# Side-chain edits to a minibinder against cyclohexyl-isocyanide hydratase

The target was a protein from Spirosomataceae annotated as cyclohexyl-isocyanide hydratase; the sequence used may represent a single domain.

Target sequence: MEIRVIKQEADIKTYYQLLHKAITEESQFFRVSPVDIAGETFPTEDTFDSFTLGAFAENGELLGTVGFKRESILKLRHKGLIFRMYVAPEAKSLGLGRKLLQAAIERAKQGVGLKQIILTLIADNYRAKNLYLSEGFEVFSFEKNAIRMSEELFVDENAMVRYL

The site comprised a helical stretch from Glu9 to Thr24, a second from Pro34 to Ala38, and the loop from Gly39 to Phe42. The binder was a 75-residue helical miniprotein.

Starting binder sequence: NFEYMEYVLELFFESMTKGDFEYFKEKMEDRFRREIRNAEDEEEREELKEAKRRFRRAFRELEKEAEEEEAAAAQ

Here is the predicted structure of the unmutated complex.
């Protein structure tokens, strides 16, 4: 298993295949819908301030991803966001979520002046929350009805921060 | 890059609902307008305008195919 930056066109296409499967088959965990992603340009680059990591099996299969972006506004530049953290169901028992998260944090720390990393998650996603808590993140926000999942279903959202 | 952008459109279009089409069109028009306005030079601006034309054509073709499939299924 190899964790590397996704930047080549072939890897980007593989990333979107995994993302498409994720948001259509596990929609209850995602704030985005297909319409939000369609026509997107890849959101990150290959810098310490902007990257997406992919975990690739020995056979080349993409098993999970994590993105990171630094805040662009000058007064906010000490902050960065982890986003699009996903592990394929067949790989969840391998501890891959922790490995991806740790790799993203260690890479992001190489960016000059980074002082804290922020992420958001659905509040009842206890598996993800427990992972983040164990990696030094702490909850700092709770937003009731943050995401409308369907006509009459809303879910709450947490924001979490890790100080470096 | 706009080459994989069309790939992403085709991939995710199959999972968009009919109700999503107007929202999507408006969102992409706003995005292209913003990017064209903020282009660094004329070469980039012309590349963005061409990408916009390709994108609009690709989406229209997907809509047309979806309408034809719906009509055939109703027969």
């Amino acid at each position: 298993m190899e964790i590397r930056v996704i930047k080549q066109e072939a890897d980007i296409k593989t990333y979107y295949q995994l993302l498409h499967k994720a948001i259509t088959e596990e929609s209850q965990f995602f704030r985005v819908s297909p319409v939000d992603i369609a026509g997107e340009t890849f959101p990150t680059e290959d810098t310490f301030d902007s990257f997406t990591l992919g975990a690739f099996a020995e056979n080349g299969e993409l098993l999970g991803t994590v993105g990171f972006k630094r805040e662009s506004i000058l007064k906010l530049r000490h902050k960065g966001l982890i986003f699009r953290m996903y592990v394929a169901p067949e790989a969840k028992s391998l501890g891959l979520g922790r490995k991806l998260l740790q790799a993203a944090i260690e890479r992001a720390k190489q960016g000059v002046g980074l002082k804290q990393i922020i992420l958001t998650l659905i509040a009842d996603n206890y598996r993800a929350k427990n992972l983040y808590l164990s990696e030094g993140f702490e909850v700092f926000s709770f937003e009731k009805n943050a995401i409308r999942m369907s006509e009459e279903l809303f879910v709450d959202e947490n924001a979490m921060v890790r100080y470096l | 890059n706009f080459e994989y952008m069309e790939y992403v459109l085709e991939l995710f279009f199959e999972s968009m609902t009919k109700g999503d089409f107007e929202y999507f069109k408006e969102k992409m028009e706003d995005r292209f307008r913003r990017e064209i306005r903020n282009a660094e030079d004329e070469e980039e601006r012309e590349e963005l305008k061409e990408a916009k034309r390709r994108f609009r054509r690709a989406f229209r073709e997907l809509e047309k195919e979806a309408e034809e499939e719906e009509a055939a299924a109703a027969q």

All structures were modeled, and every effect on binding was a prediction drawn from them, not a measurement. In each round a script made an edit to the current lead, initially the starting binder, and the variant was compared with that lead.

## Round 1: Lys27Arg

Lys27, in the binder's second helix, hydrogen-bonded to the backbone of target Asp36. With arginine in its place, the binder was predicted to bind far worse. The variant could not be placed reliably on the target. Since the positive charge was retained, the size or geometry of the guanidinium group may have been responsible.

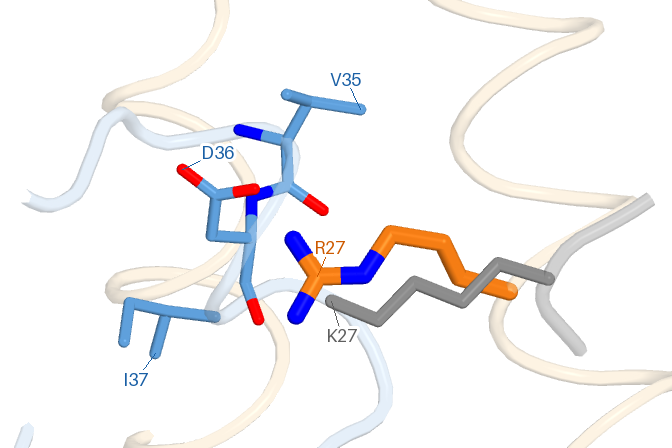
Lys27Arg overlaid on the lead's pose near target Val35, Asp36 and Ile37, with the old side chain gray, the new one orange and target residues blue. Here and below, any dashes link polar atoms that lie close in one sampled model; the text goes by what most predictions agree on, which may be fewer bonds.

## Round 2: Asp20Asn

Asp20, also in the second helix, lay against target Val35. When asparagine was introduced, the computed verdict was severe impairment, and no dependable binding mode emerged. The edit removed a charge while nearly preserving shape. Contact with a nonpolar valine did not explain why that should matter.

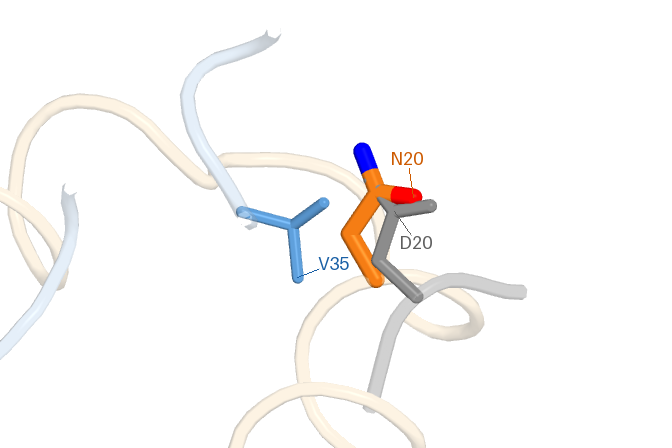
Asp20Asn overlaid on the lead's pose beside target Val35.

## Round 3: Phe24Lys

Phe24 of the second helix rested on target Val35 and Ala38. The verdict on lysine was greatly reduced predicted binding, with the binder's placement left uncertain. A flexible, charged side chain was probably a poor substitute for an aromatic ring over these small nonpolar residues.

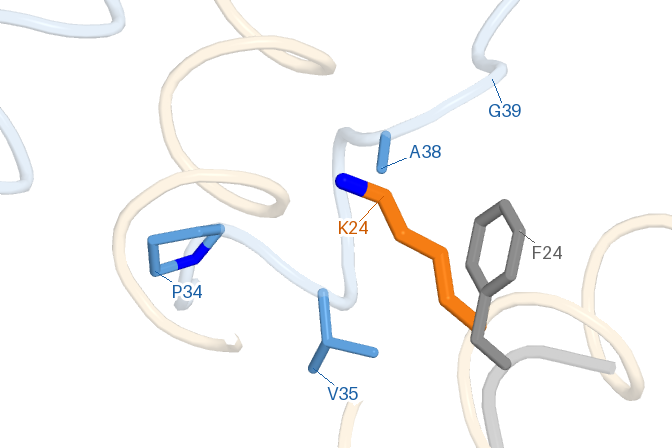
Phe24Lys overlaid on the lead's pose near target Pro34, Val35, Ala38 and Gly39.

## Round 4: Phe12His

Phe12, in the binder's first helix, sat among target Tyr16, Leu19, His20, Ile23, Pro34, Ile37 and Ala38. Here histidine sharply lowered predicted binding and gave no trustworthy complex. Its smaller, polar ring would be expected to fill this largely hydrophobic pocket less well and to be costlier to remove from water.

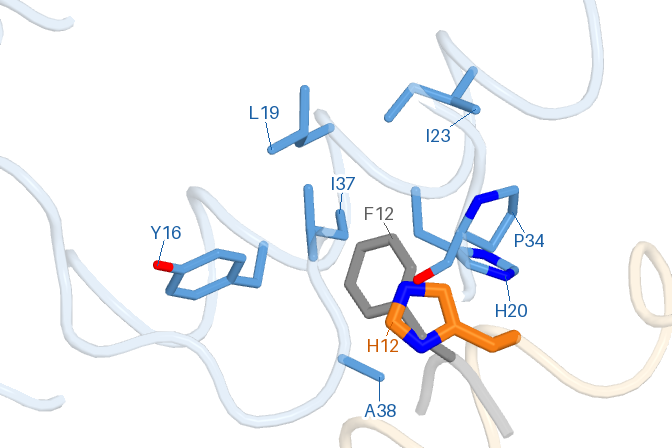
Phe12His among target Tyr16, Leu19, His20, Ile23, Pro34, Ile37 and Ala38.

## Round 5: Asn1Ser

Asn1, at the binder's amino terminus, had no consistent contact with the target. With serine there, the binder was predicted to bind about equally well, and the lead was retained.

Ser1 only grazed target Thr41. Binder Tyr4 gained contact with target Glu9 but lost its packing and backbone hydrogen bond with Phe42, while binder Glu3 no longer lay near the like charge of Glu9. These shifts may have offset one another.

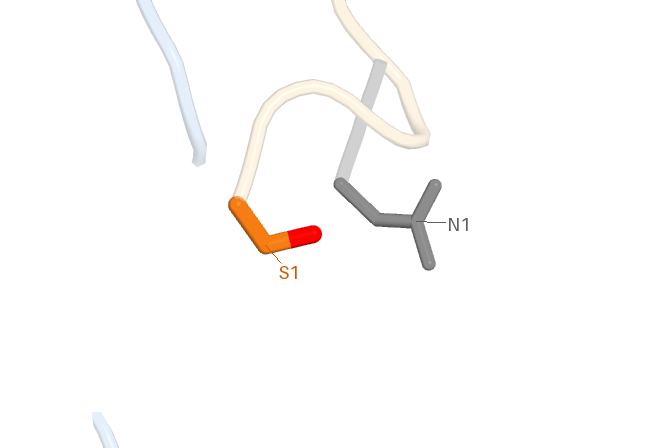
Asn1Ser, with no target residue close enough to be drawn.

## Round 6: Phe24Val

This edit put valine in place of the binder ring that covered target Val35 and Ala38. The computed verdict was a large impairment, and the model found no convincing arrangement of the two chains. Hydrophobicity alone appeared insufficient: valine is short, and its branching near the backbone is also less favorable in a helix.

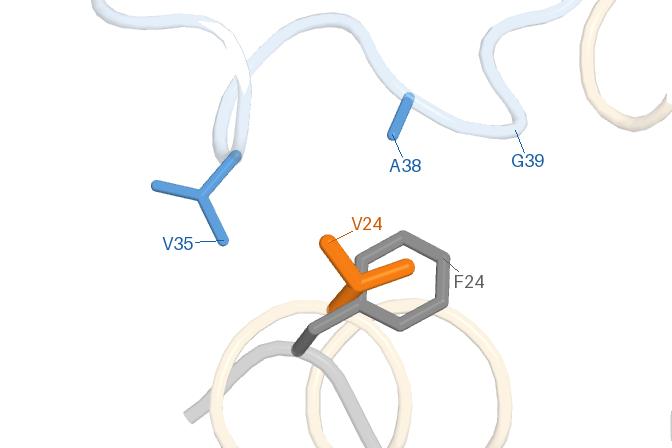
Phe24Val overlaid on the lead's pose near target Val35, Ala38 and Gly39.

## Round 7: Leu11Pro

Leu11, in the first helix, packed against target Tyr16, Gln17 and His20. The predicted verdict on proline was much weaker binding, without a well-defined complex. Proline lacks the backbone hydrogen needed for helical bonding, so it probably distorted the helix carrying Phe12 as well as removing the leucine's contacts.

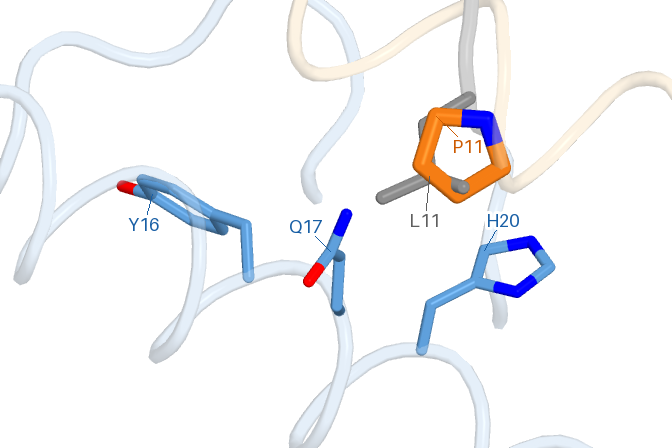
Leu11Pro near target Tyr16, Gln17 and His20.

## Round 8: Tyr7Phe

Tyr7, in the first helix, lay along target Lys13 and hydrogen-bonded to Gln17. Here phenylalanine raised predicted binding, and the variant became the current lead.

Phe7 kept the contact with Lys13 and packed against Gln17 in place of the hydrogen bond. Lysine and glutamine both offer nonpolar carbon segments on which a ring can rest. The hydroxyl's bond may have been worth less than the cost of taking that group out of water.

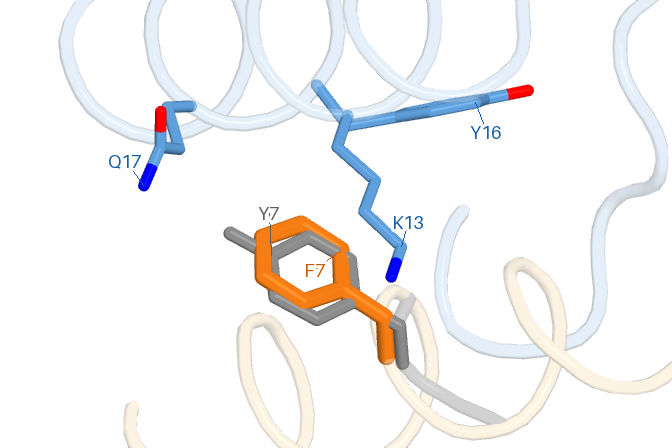
Tyr7Phe near target Lys13, Tyr16 and Gln17.

## Round 9: Ser15Asp

Ser15, at the end of the first helix, hydrogen-bonded to target His20 and touched Pro34. With aspartate substituted, the binder was predicted to bind worse, so the Tyr7Phe lead stood.

Asp15 preserved both interactions. However, binder Phe12 lost contact with target Tyr16 and Ile23, and binder Tyr4 lost its hydrogen bond to the Phe42 backbone. In this lead, accommodating the larger, charged group may have shifted the helix.

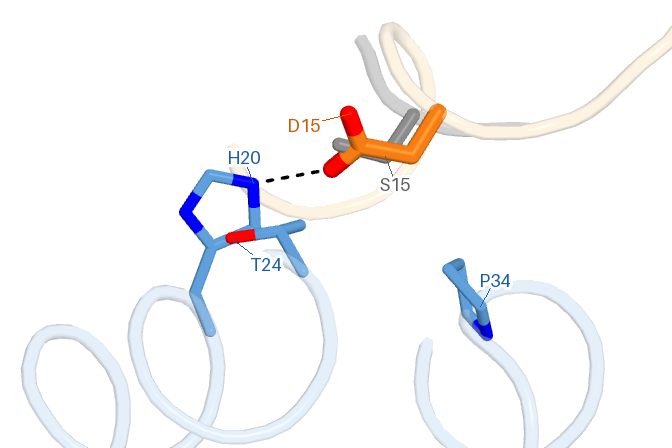
Ser15Asp near target His20, Thr24 and Pro34.

## Round 10: Phe12His

Histidine was next placed at position 12 of the Tyr7Phe lead, replacing the ring lodged between the target's Tyr16–Ile23 and Pro34–Ala38 segments. The computed verdict was again severe impairment, with no reliable docking. Phe7 evidently could not compensate for a smaller, more polar occupant of the pocket.

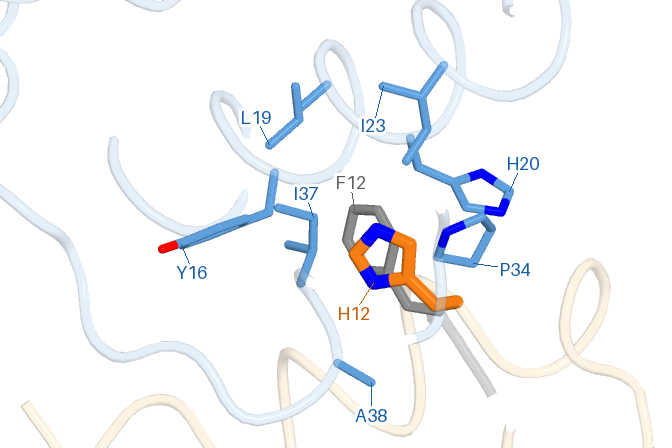
Phe12His overlaid on the lead's pose among target Tyr16, Leu19, His20, Ile23, Pro34, Ile37 and Ala38.

## Round 11: Ser15Leu

Leucine replaced the binder serine that bonded to target His20 and abutted Pro34. The verdict was greatly reduced predicted binding, and the binder's position was unresolved. Unlike serine or aspartate, leucine could not hydrogen-bond to the histidine through its side chain, and its bulk may have crowded the site.

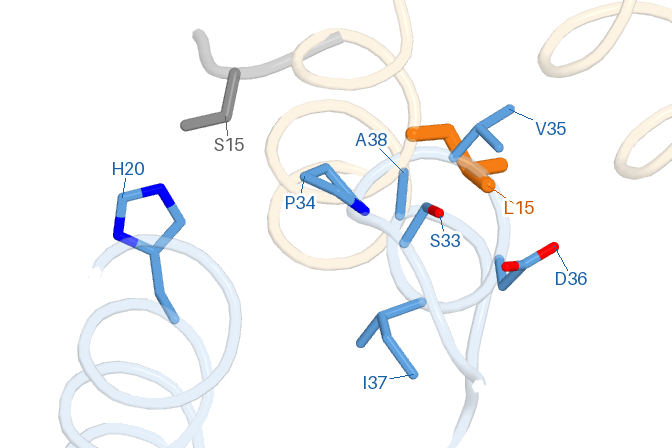
Ser15Leu overlaid on the lead's pose near target His20 and the Ser33–Ala38 segment.

## Round 12: Phe12Ile

Isoleucine was substituted for binder Phe12, whose contacts included target Leu19, Ile23 and Ile37. Here the edit lowered predicted binding steeply and yielded no credible complex. Taken with the histidine results, this suggested that the pocket required both nonpolar character and the reach of a broad, flat ring.

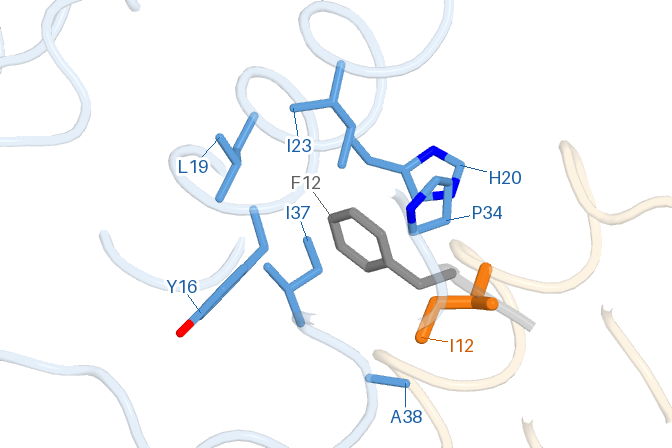
Phe12Ile among target Tyr16, Leu19, His20, Ile23, Pro34, Ile37 and Ala38.

## Round 13: Arg31Asn

Arg31, in the second helix, hydrogen-bonded to target Thr41 and the backbone of Gly39. With asparagine there, the binder was predicted to bind better, and Tyr7Phe/Arg31Asn became the current lead.

Asn31 made only glancing contact with Gly39. Elsewhere, binder Tyr4 gained a backbone hydrogen bond to target Glu9 and packing against Tyr16, and binder Glu35 reached Thr41. Binder Val8 lost contact with target Ile37, while binder Leu9 and Lys27 lost hydrogen bonds to the backbones of Ala38 and Val35, respectively. Removing the long arginine may have let the binder settle differently, although this mix of gains and losses offered no clear explanation.

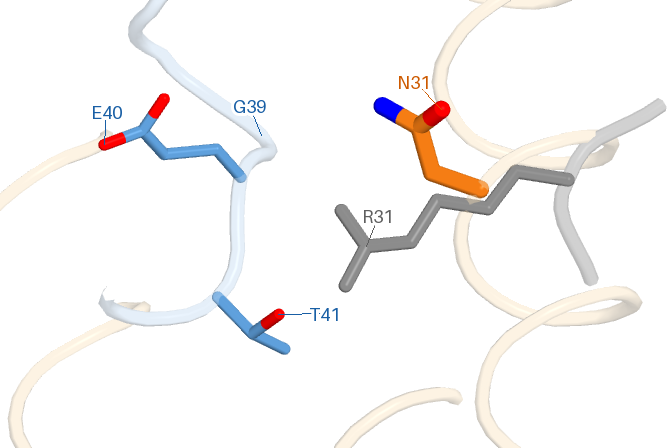
Arg31Asn near target Gly39, Glu40 and Thr41.

## Round 14: Ser15Asp

Aspartate was introduced into the Tyr7Phe/Arg31Asn lead, where Ser15 still engaged target His20 and Pro34. The computed verdict was essentially no change, and serine was kept.

Asp15 maintained both interactions, this time without losses elsewhere. The contrast with round 9 suggested that its cost depended on how the rest of the binder was seated.

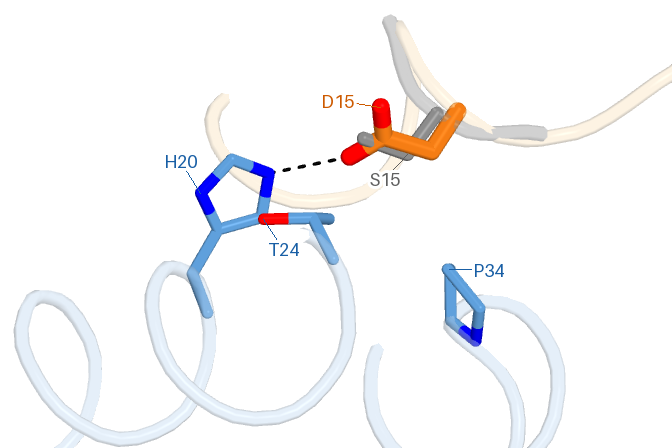
Ser15Asp beside target His20, Thr24 and Pro34.

## Round 15: Asp20Glu

Glutamate lengthened the binder side chain resting on target Val35 while keeping its charge. The verdict was a large reduction in predicted binding.

Glu20 scarcely reached Val35. Binder Leu11 gained a backbone hydrogen bond to target His20, but binder Glu35 and Phe55 lost contact with Thr41 and Gly39, respectively. Because asparagine had also fared poorly, both charge and length seemed to matter. Aspartate often stabilizes the start of a helix, a possible but unconfirmed role here.

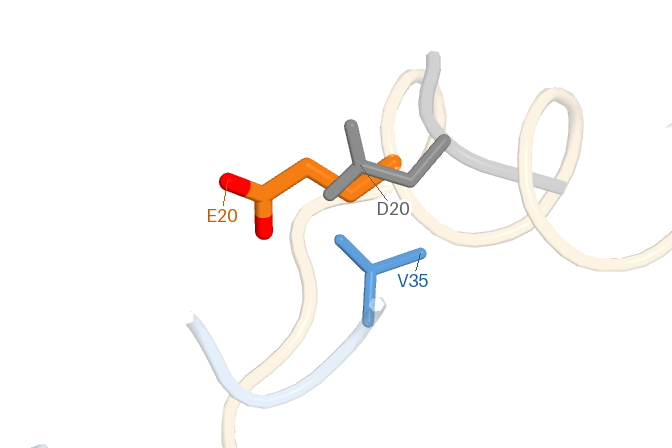
Asp20Glu beside target Val35.

## Round 16: Phe24Leu

In the current lead, binder Phe24 spanned target Val35, Ala38 and Gly39. Here leucine lowered predicted binding, and the edit was not kept.

Leu24 retained only Ala38. Binder Met28 picked up Gly39 and Val8 regained Ile37, but Tyr4 lost its backbone hydrogen bond to target Glu9, and binder Met5 and Glu35 left Thr41. As with lysine and valine, the replacement apparently could not cover the surface that the ring had.

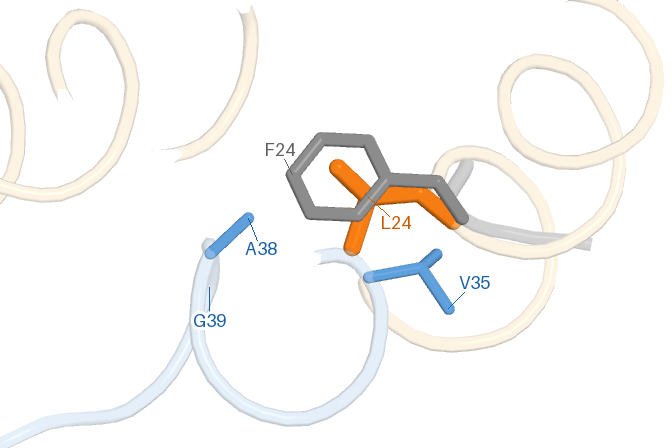
Phe24Leu near target Val35, Ala38 and Gly39.

## Round 17: Asn1Gly

By this stage, binder Asn1 lay against target Glu9. With glycine substituted, the binder was predicted to bind about as well, and the lead was unchanged. Gly1 merely brushed Glu9. Together with the serine result, this suggested that the terminal side chain contributed little.

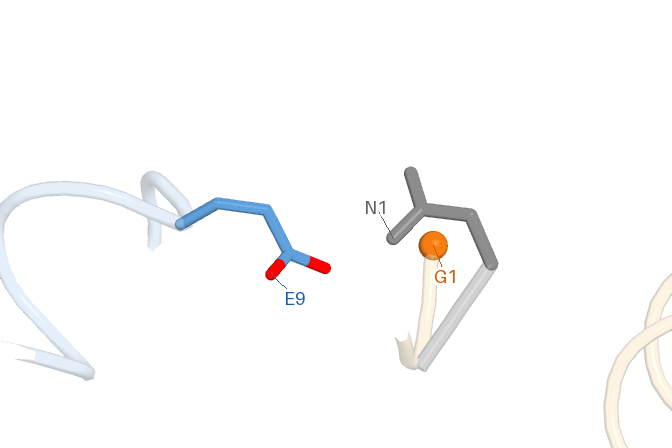
Asn1Gly near target Glu9.

## The Tyr7Phe/Arg31Asn design

The best design overall carried Tyr7Phe/Arg31Asn. It was predicted to bind better than the starting binder, and its interface was modeled with confidence.

Final binder sequence: NFEYMEFVLELFFESMTKGDFEYFKEKMEDNFRREIRNAEDEEEREELKEAKRRFRRAFRELEKEAEEEEAAAAQ

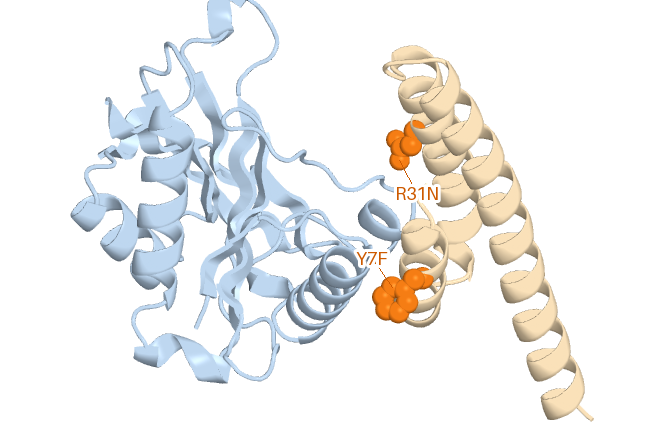
The final complex, with the target pale blue, the binder pale orange and the side chains that differ from the start shown as orange spheres.

## What the predictions favored at this site

The predictions favored large nonpolar rings at the center of the interface: binder Phe12 in the pocket between the target's helical stretches, and Phe24 across target Val35, Ala38 and Gly39. Every smaller, polar or charged replacement tried at these positions weakened predicted binding. Binder Leu11 added packing against target Tyr16, Gln17 and His20, where the predictions argued against a helix-breaking proline.

Around this core, they favored a small hydrogen-bonding residue at binder position 15 facing target His20, with serine safer than aspartate and leucine best avoided. Binder Asp20 and Lys27 were preferred even over close chemical relatives. Binder Tyr4 and Val8 also made broad contact in the models but were never varied, whereas position 1 tolerated serine or glycine.

Finally, the predictions favored phenylalanine over tyrosine at binder position 7, against target Lys13 and Gln17, and the shorter, neutral asparagine over arginine at position 31, beside the Gly39–Thr41 loop. Both edits gave up side-chain hydrogen bonds to the target, suggesting that overall fit counted for more at this site than preserving every polar contact.